The target was the small subunit of assimilatory nitrite reductase [NAD(P)H] from Pseudomonadota, or possibly one domain of it. The site consisted mostly of loops, with a few strand residues, and mixed hydrophobic side chains with polar and basic ones.

Target sequence: MTNKHFACKVEDVPTDAAKIVTVSNMPIGVFKLNDGFHALLNICPHKGAALCEGPVCGTTKETDSTEFVYDRAGEIVRCAWHGWEFDIRSGEFLVDPKVKTRRFDVSVEGSDIYVHM

Starting nanobody (VHH) sequence: QVQLQESGGGLVQAGGSLRLSCAASGRTSSISSMGWFRQAPGKEREFVAAILVKVDSTYDADSVKGRFAISRDNAKNTVYLQMNSLKPEDTAVYYCAARTGVYGYSKAEKYQYWGQGTQVTVSS

This is the structural model for those sequences.
């Protein structure tokens, strides 16, 4: 149902930022997380900004006190236009998971990263 | 270079449905996204829906969410707008548009190619 497309080399993917590639005329962000590589469409579903070019970060959670907890470092990408935060693994907007950008399956063969679309 | 031809417009009663079609021809291989815009008399052109060609991701304006659906036929370079639960305020000329980019999909100025438009009139 999907085809395998070369995206980039493993060494091309930075820590704490996406590698932006063009596959079939679509801009795709490739991320390295602790569980492997992940790929998202580089289009924010809010207004069409370049989502994956935003900061890779965590998110702040308020506890039942005045203490703030910074959580999930490196697991979130934040759209630069309006600050919407998306889960890198799922492509889902943190506030409302029904809002999402497309994610793609990723495979690695040697040092080559492939995106399936 | 790229030509767009809309069809499927017409007169329909409120609550009814129409399906618009937009056939793309010419040098279509560089087209990355297509969309629908509409313009009612005395109003600015308004975003309706967009689709990213290779990945079929879709985006809808809030005013039509749940009622309209954009889709694409990969084999025929044709994009559709299914319009359900039509209201008189949906009356407008509907334009198909296409472009080589994907960012800012709701911005009419980002689209390079436009059809001539098809009239949709919703009567009460």

Numbering runs sequentially along each chain and follows no antibody scheme. Every structure and binding outcome described here was computed rather than measured. Each mutant was compared with the parent sequence, meaning the best design at that point.

## Mutant 1: K54F

Lys54 in the binder's CDR2 lay against target Met26. Replacing it with phenylalanine was predicted to diminish binding. No reliable pose emerged, but a rigid ring may suit this spot less than lysine's flexible chain.

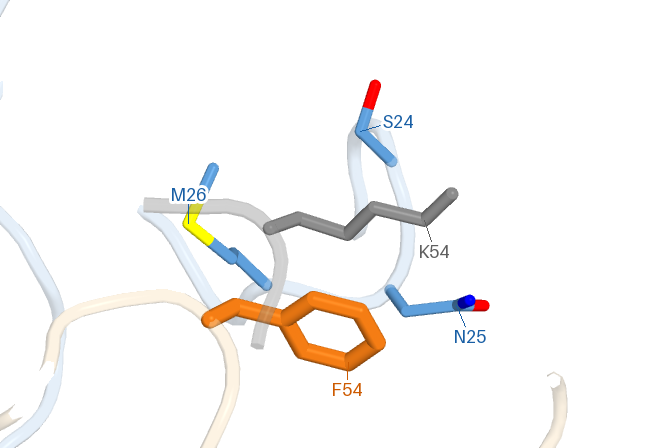
K54F beside target Ser24, Asn25 and Met26, with the old side chain gray, the new one orange and target residues blue. Here and below, any dashes link polar atoms that lie close in one sampled model; the description keeps to bonds found in a majority of the models.

## Mutant 2: V102L and G104Q

In CDR3, Val102 touched target Met26, Pro27 and Ile43, while Gly104 shared a backbone hydrogen bond with target Gly48. Enlarging both was predicted to diminish binding. The binder could not be placed with confidence, and crowding at either position was a possible cause.

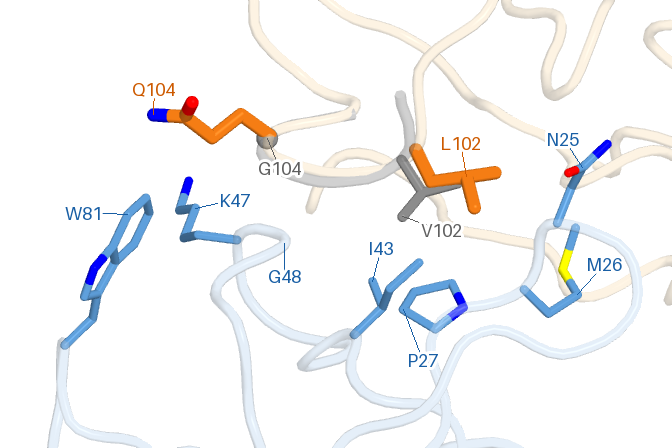
V102L and G104Q with target Met26, Pro27, Ile43 and Gly48.

## Mutant 3: V55W and V102F

Aromatic rings replaced binder Val55, which touched target Met26 and Phe104 and made a backbone hydrogen bond to target Arg102, and binder Val102, beside target Met26, Pro27 and Ile43. The prediction was diminished binding. The pose was uncertain, and either ring may have been too bulky.

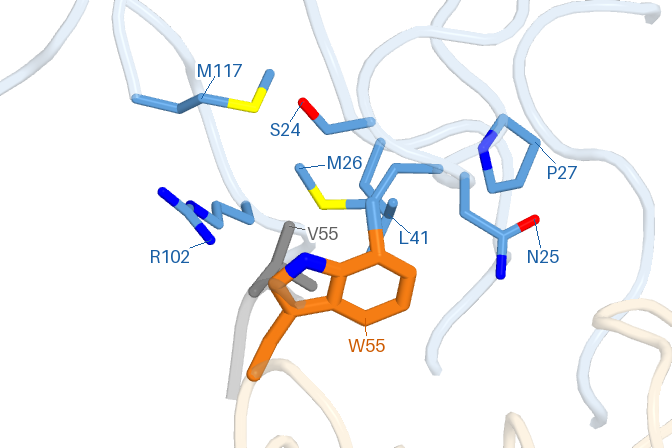
V55W near target Met26, Leu41 and Arg102.

## Mutant 4: K54N

Asparagine took the place of binder Lys54 against target Met26. This too was predicted to diminish binding, and it gave no dependable pose. Together with K54F, it suggested that lysine's flexible reach or its charge mattered.

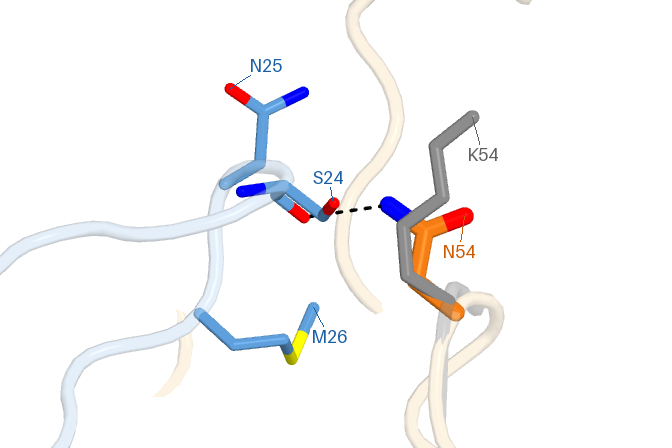
K54N beside target Ser24, Asn25 and Met26.

## Mutant 5: S57F and Y105N

Ser57 in CDR2 grazed target Leu41 and Arg102. Tyr105 in CDR3 rested on target Ile43, Lys47 and Gly48 and hydrogen-bonded to the backbone of Pro45 and His46. Mutating both was predicted to diminish binding. The new contacts were unclear, and loss of the tyrosine ring, though a plausible cause, could not be separated from S57F.

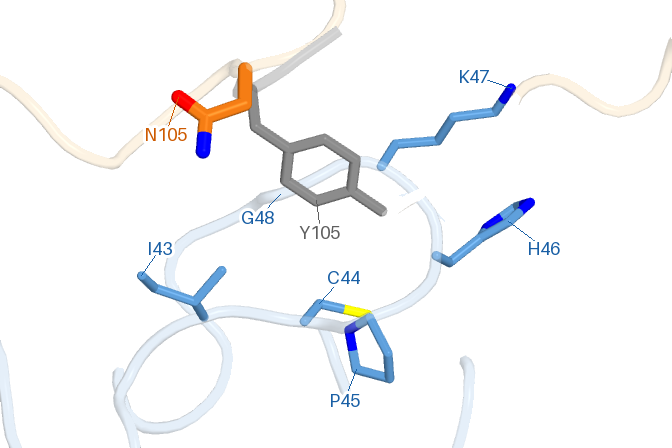
Y105N beside the target loop from Ile43 to Gly48.

## Mutant 6: Y103F and S106T

In CDR3, Tyr103 contacted target Pro27, Asn42, Ile43 and Ala50, with a hydrogen bond to Asn42, while binder Ser106 had no lasting contact. The pair of mutations was predicted to boost binding and entered the parent sequence. Phe103 gave up the hydrogen bond, kept the packing and added target Ala49, and Thr106 brushed target Lys47. The largely nonpolar patch may prefer a ring without a hydroxyl, though neither mutation was tested alone.

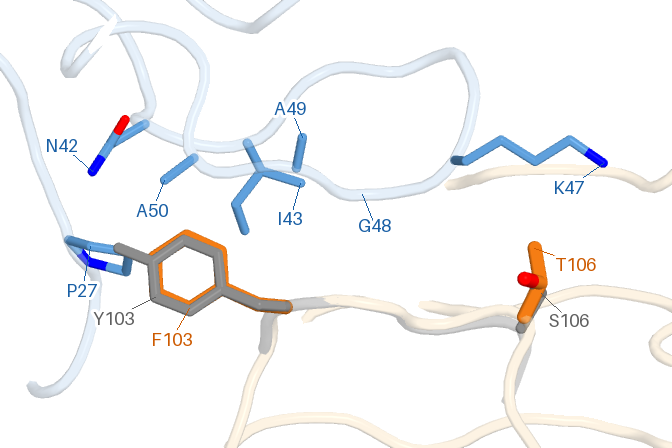
Y103F and S106T with target Pro27, Asn42, Ile43, Lys47 and Ala50.

## Mutant 7: V102A and F103Y

This mutant shortened binder Val102, which lay on target Met26, Pro27 and Ile43, and restored the hydroxyl to binder Phe103, amid target Pro27, Asn42, Ile43, Ala49 and Ala50. Predicted binding diminished sharply, and no trustworthy pose remained. Lost hydrophobic packing, the cost of burying a hydroxyl, or both could have been responsible.

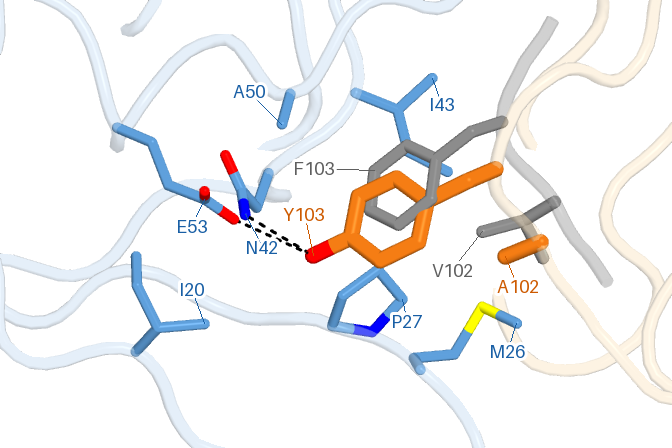
V102A and F103Y with target Met26, Pro27, Asn42 and Ile43.

## Mutant 8: Y59V

Tyr59 in CDR2 rested against target Pro45. Valine here was predicted to diminish binding greatly, leaving the pose unresolved. Aromatic rings often stack well on proline, and valine was probably too short to substitute.

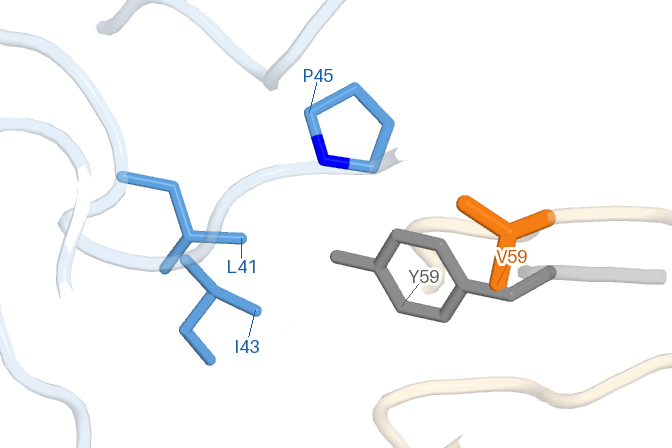
Y59V near target Leu41, Ile43 and Pro45.

## Mutant 9: Y105F

Binder Tyr105 lost its hydroxyl at a position that had hydrogen-bonded to the backbone of target Pro45 and His46. The mutation was predicted to boost binding and was carried forward. Phe105 packed against target Ile43, Pro45, Lys47 and Gly48 without those bonds, which perhaps had not repaid the cost of stripping water from the hydroxyl.

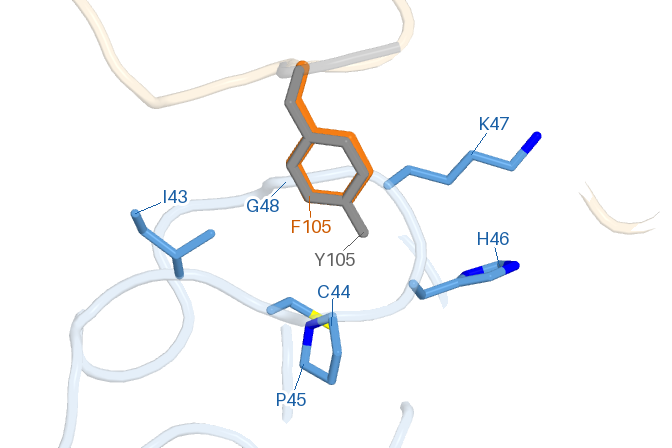
Y105F with target Ile43, Pro45, His46, Lys47 and Gly48.

## Mutant 10: S57D

A negative charge was placed at binder Ser57, which only skimmed target Leu41 and Arg102. It was predicted to diminish binding. Asp57 formed a salt bridge with target Arg102, but binder Val55 lost target Phe104 and binder Val102 lost target Met26. The ion pair apparently did not make up for that hydrophobic packing.

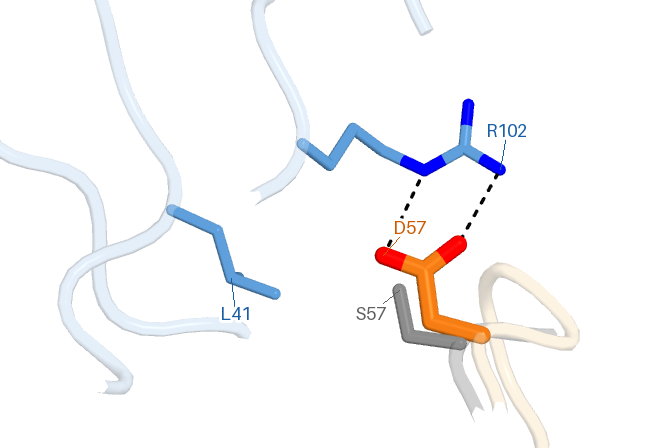
S57D beside target Leu41 and Arg102.

## Mutant 11: S32N

Ser32 in CDR1 made only glancing contact with target Asn25 and Met26. Asparagine was predicted to boost binding, so it joined the parent sequence. Asn32 settled against Met26, its modest extra length probably closing a gap.

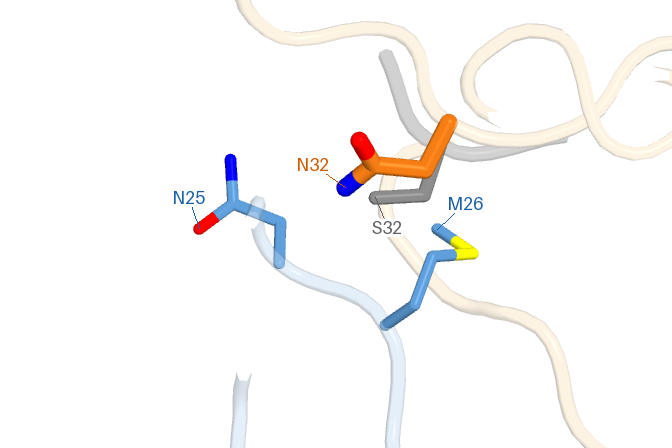
S32N beside target Asn25 and Met26.

## Mutant 12: F105Q

Glutamine replaced binder Phe105, which covered target Ile43, Pro45, Lys47 and Gly48. The exchange was predicted to diminish binding. Gln105 hydrogen-bonded to the backbone of Pro45 and Gly48, but the ring's packing disappeared, and binder Phe103 lost contact with target Asn42. This loop seemed to reward nonpolar coverage more than side-chain hydrogen bonds.

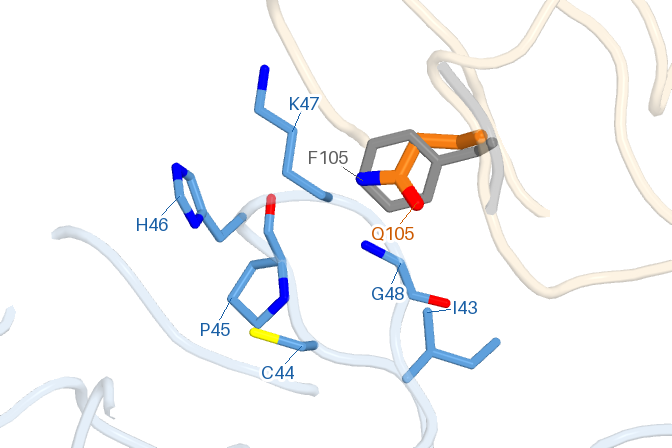
F105Q with target Ile43, Pro45, Lys47 and Gly48.

## Mutant 13: G104A

A methyl group was added to binder Gly104, the backbone partner of target Gly48. The result was a predicted boost in binding, and the mutation was kept. Ala104 made the same hydrogen bond, so its contacts did not explain the gain. Alanine may have stiffened CDR3 in its bound shape.

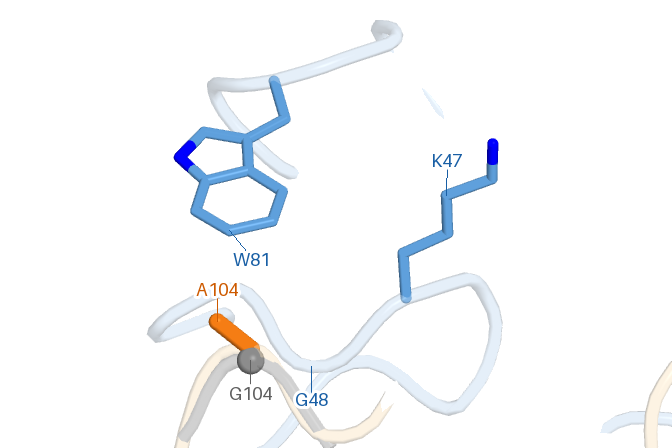
G104A near target Lys47, Gly48 and Trp81.

## Mutant 14: F103S

Binder Phe103, then touching target Pro27, Asn42, Ile43 and Ala50, became serine. This was predicted to diminish binding severely. Ser103 scarcely reached target Ile43 and Gly48, and binder Leu52 lost its contact with Ile43. The ring therefore appeared both to fill this patch and to support neighboring contacts.

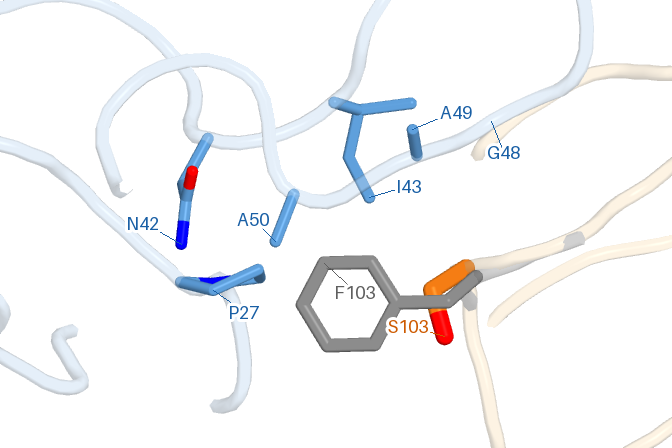
F103S with target Pro27, Asn42, Ile43, Gly48 and Ala50.

## Mutant 15: F105N

In the parent sequence, Phe105 now lay along target Ile43 and Pro45 through Gly48, with a backbone hydrogen bond to Lys47. With asparagine in its place, predicted binding diminished steeply. No convincing pose was found, but a short polar side chain probably could not cover the loop.

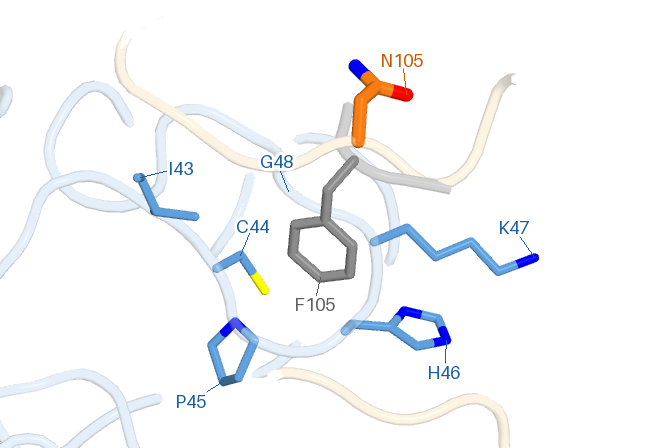
F105N laid onto the earlier design's pose, beside target Ile43 through Gly48.

## Mutant 16: L52P and F105I

Proline replaced Leu52 in CDR2, which bridged target Met26 and Ile43, and isoleucine replaced binder Phe105 on the target loop around Pro45. Together they were predicted to diminish binding greatly, and the pose was indeterminate. Proline may have distorted CDR2, or isoleucine may have been a poor substitute for a flat ring.

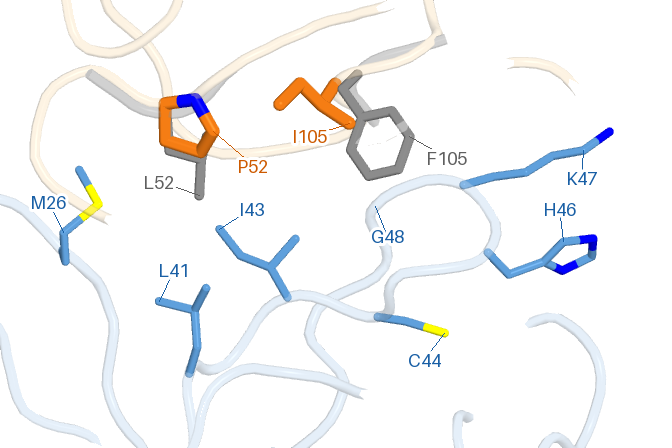
L52P and F105I laid onto the earlier design's pose, with target Met26, Leu41, Ile43 and Lys47.

## Mutant 17: N32Y

Binder Asn32, lying against target Met26, was enlarged to tyrosine. The mutation was predicted to diminish binding. Tyr32 kept Met26 and added packing and a hydrogen bond with target Asn25, but binder Phe103 lost target Asn42. The larger residue may have nudged CDR3 out of its best fit.

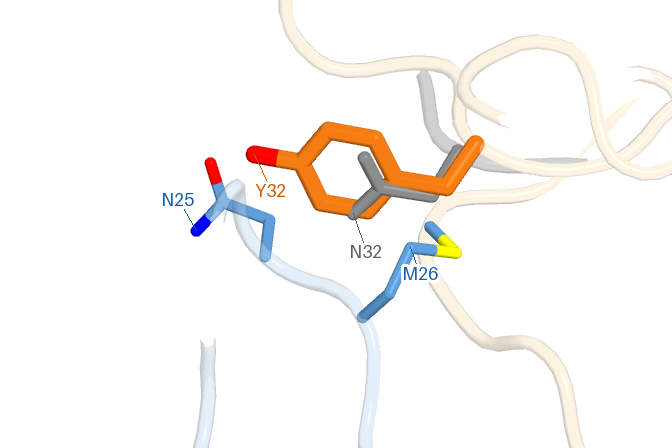
N32Y beside target Asn25 and Met26.

## Mutant 18: S57G

This mutation removed the side chain of binder Ser57, which lightly touched target Leu41 and Arg102. Predicted binding was essentially unchanged, and the parent sequence kept serine. Gly57 made no persistent contact, and binder Val55 lost its backbone hydrogen bond to target Arg102, suggesting that neither interaction contributed much.

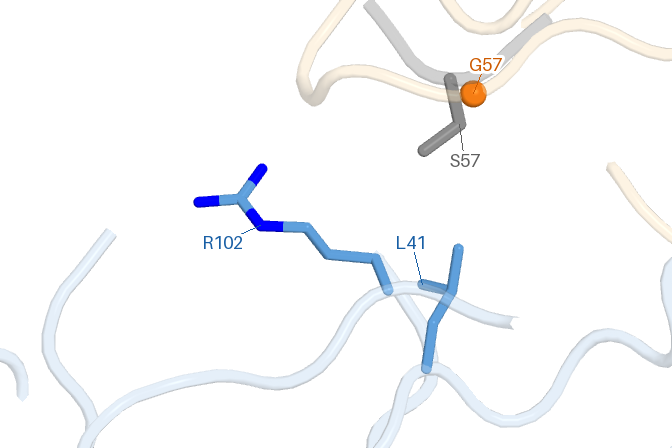
S57G beside target Leu41 and Arg102.

## The final design and what the target favored

The best design was mutant 13, which carried S32N, Y103F, G104A, Y105F and S106T. Together these were predicted to boost binding greatly over the start, and the interface was modelled with confidence.

Final sequence: QVQLQESGGGLVQAGGSLRLSCAASGRTSSINSMGWFRQAPGKEREFVAAILVKVDSTYDADSVKGRFAISRDNAKNTVYLQMNSLKPEDTAVYYCAARTGVFAFTKAEKYQYWGQGTQVTVSS

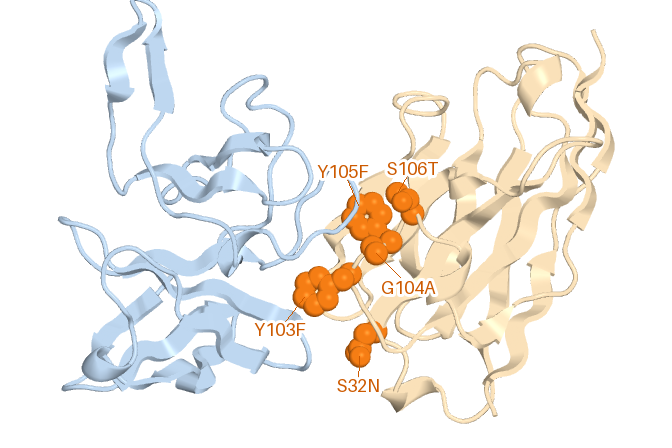
The whole final complex, with the target pale blue, the binder pale orange and side chains that differ from the start as orange spheres.

The predictions favored an interface carried by a hydrophobic CDR3. Phenylalanine did best at binder position 103, against target Pro27, Asn42, Ile43 and Ala50, and at 105, along target Ile43 and Pro45 through Gly48. Between them, alanine was preferred to glycine, and the hydrogen bonds from this stretch ran backbone to backbone, to target Lys47 and Gly48. Binder Thr106 also packed against Lys47, though its own contribution was unknown.

Around target Met26, the predictions favored a medium-sized asparagine at binder position 32 and a long, flexible lysine at 54. The binder's aliphatic Leu52, Val55 and Val102 completed that cluster, and their replacements fared worse, though only in double mutants. Binder position 59 appeared to need an aromatic ring against target Pro45, while 57 tolerated either serine or glycine.

The changes to avoid were removing the rings at binder positions 59, 103 and 105, and adding large aromatics around target Met26. New salt bridges or hydrogen bonds were also disfavored when they came at the expense of existing packing.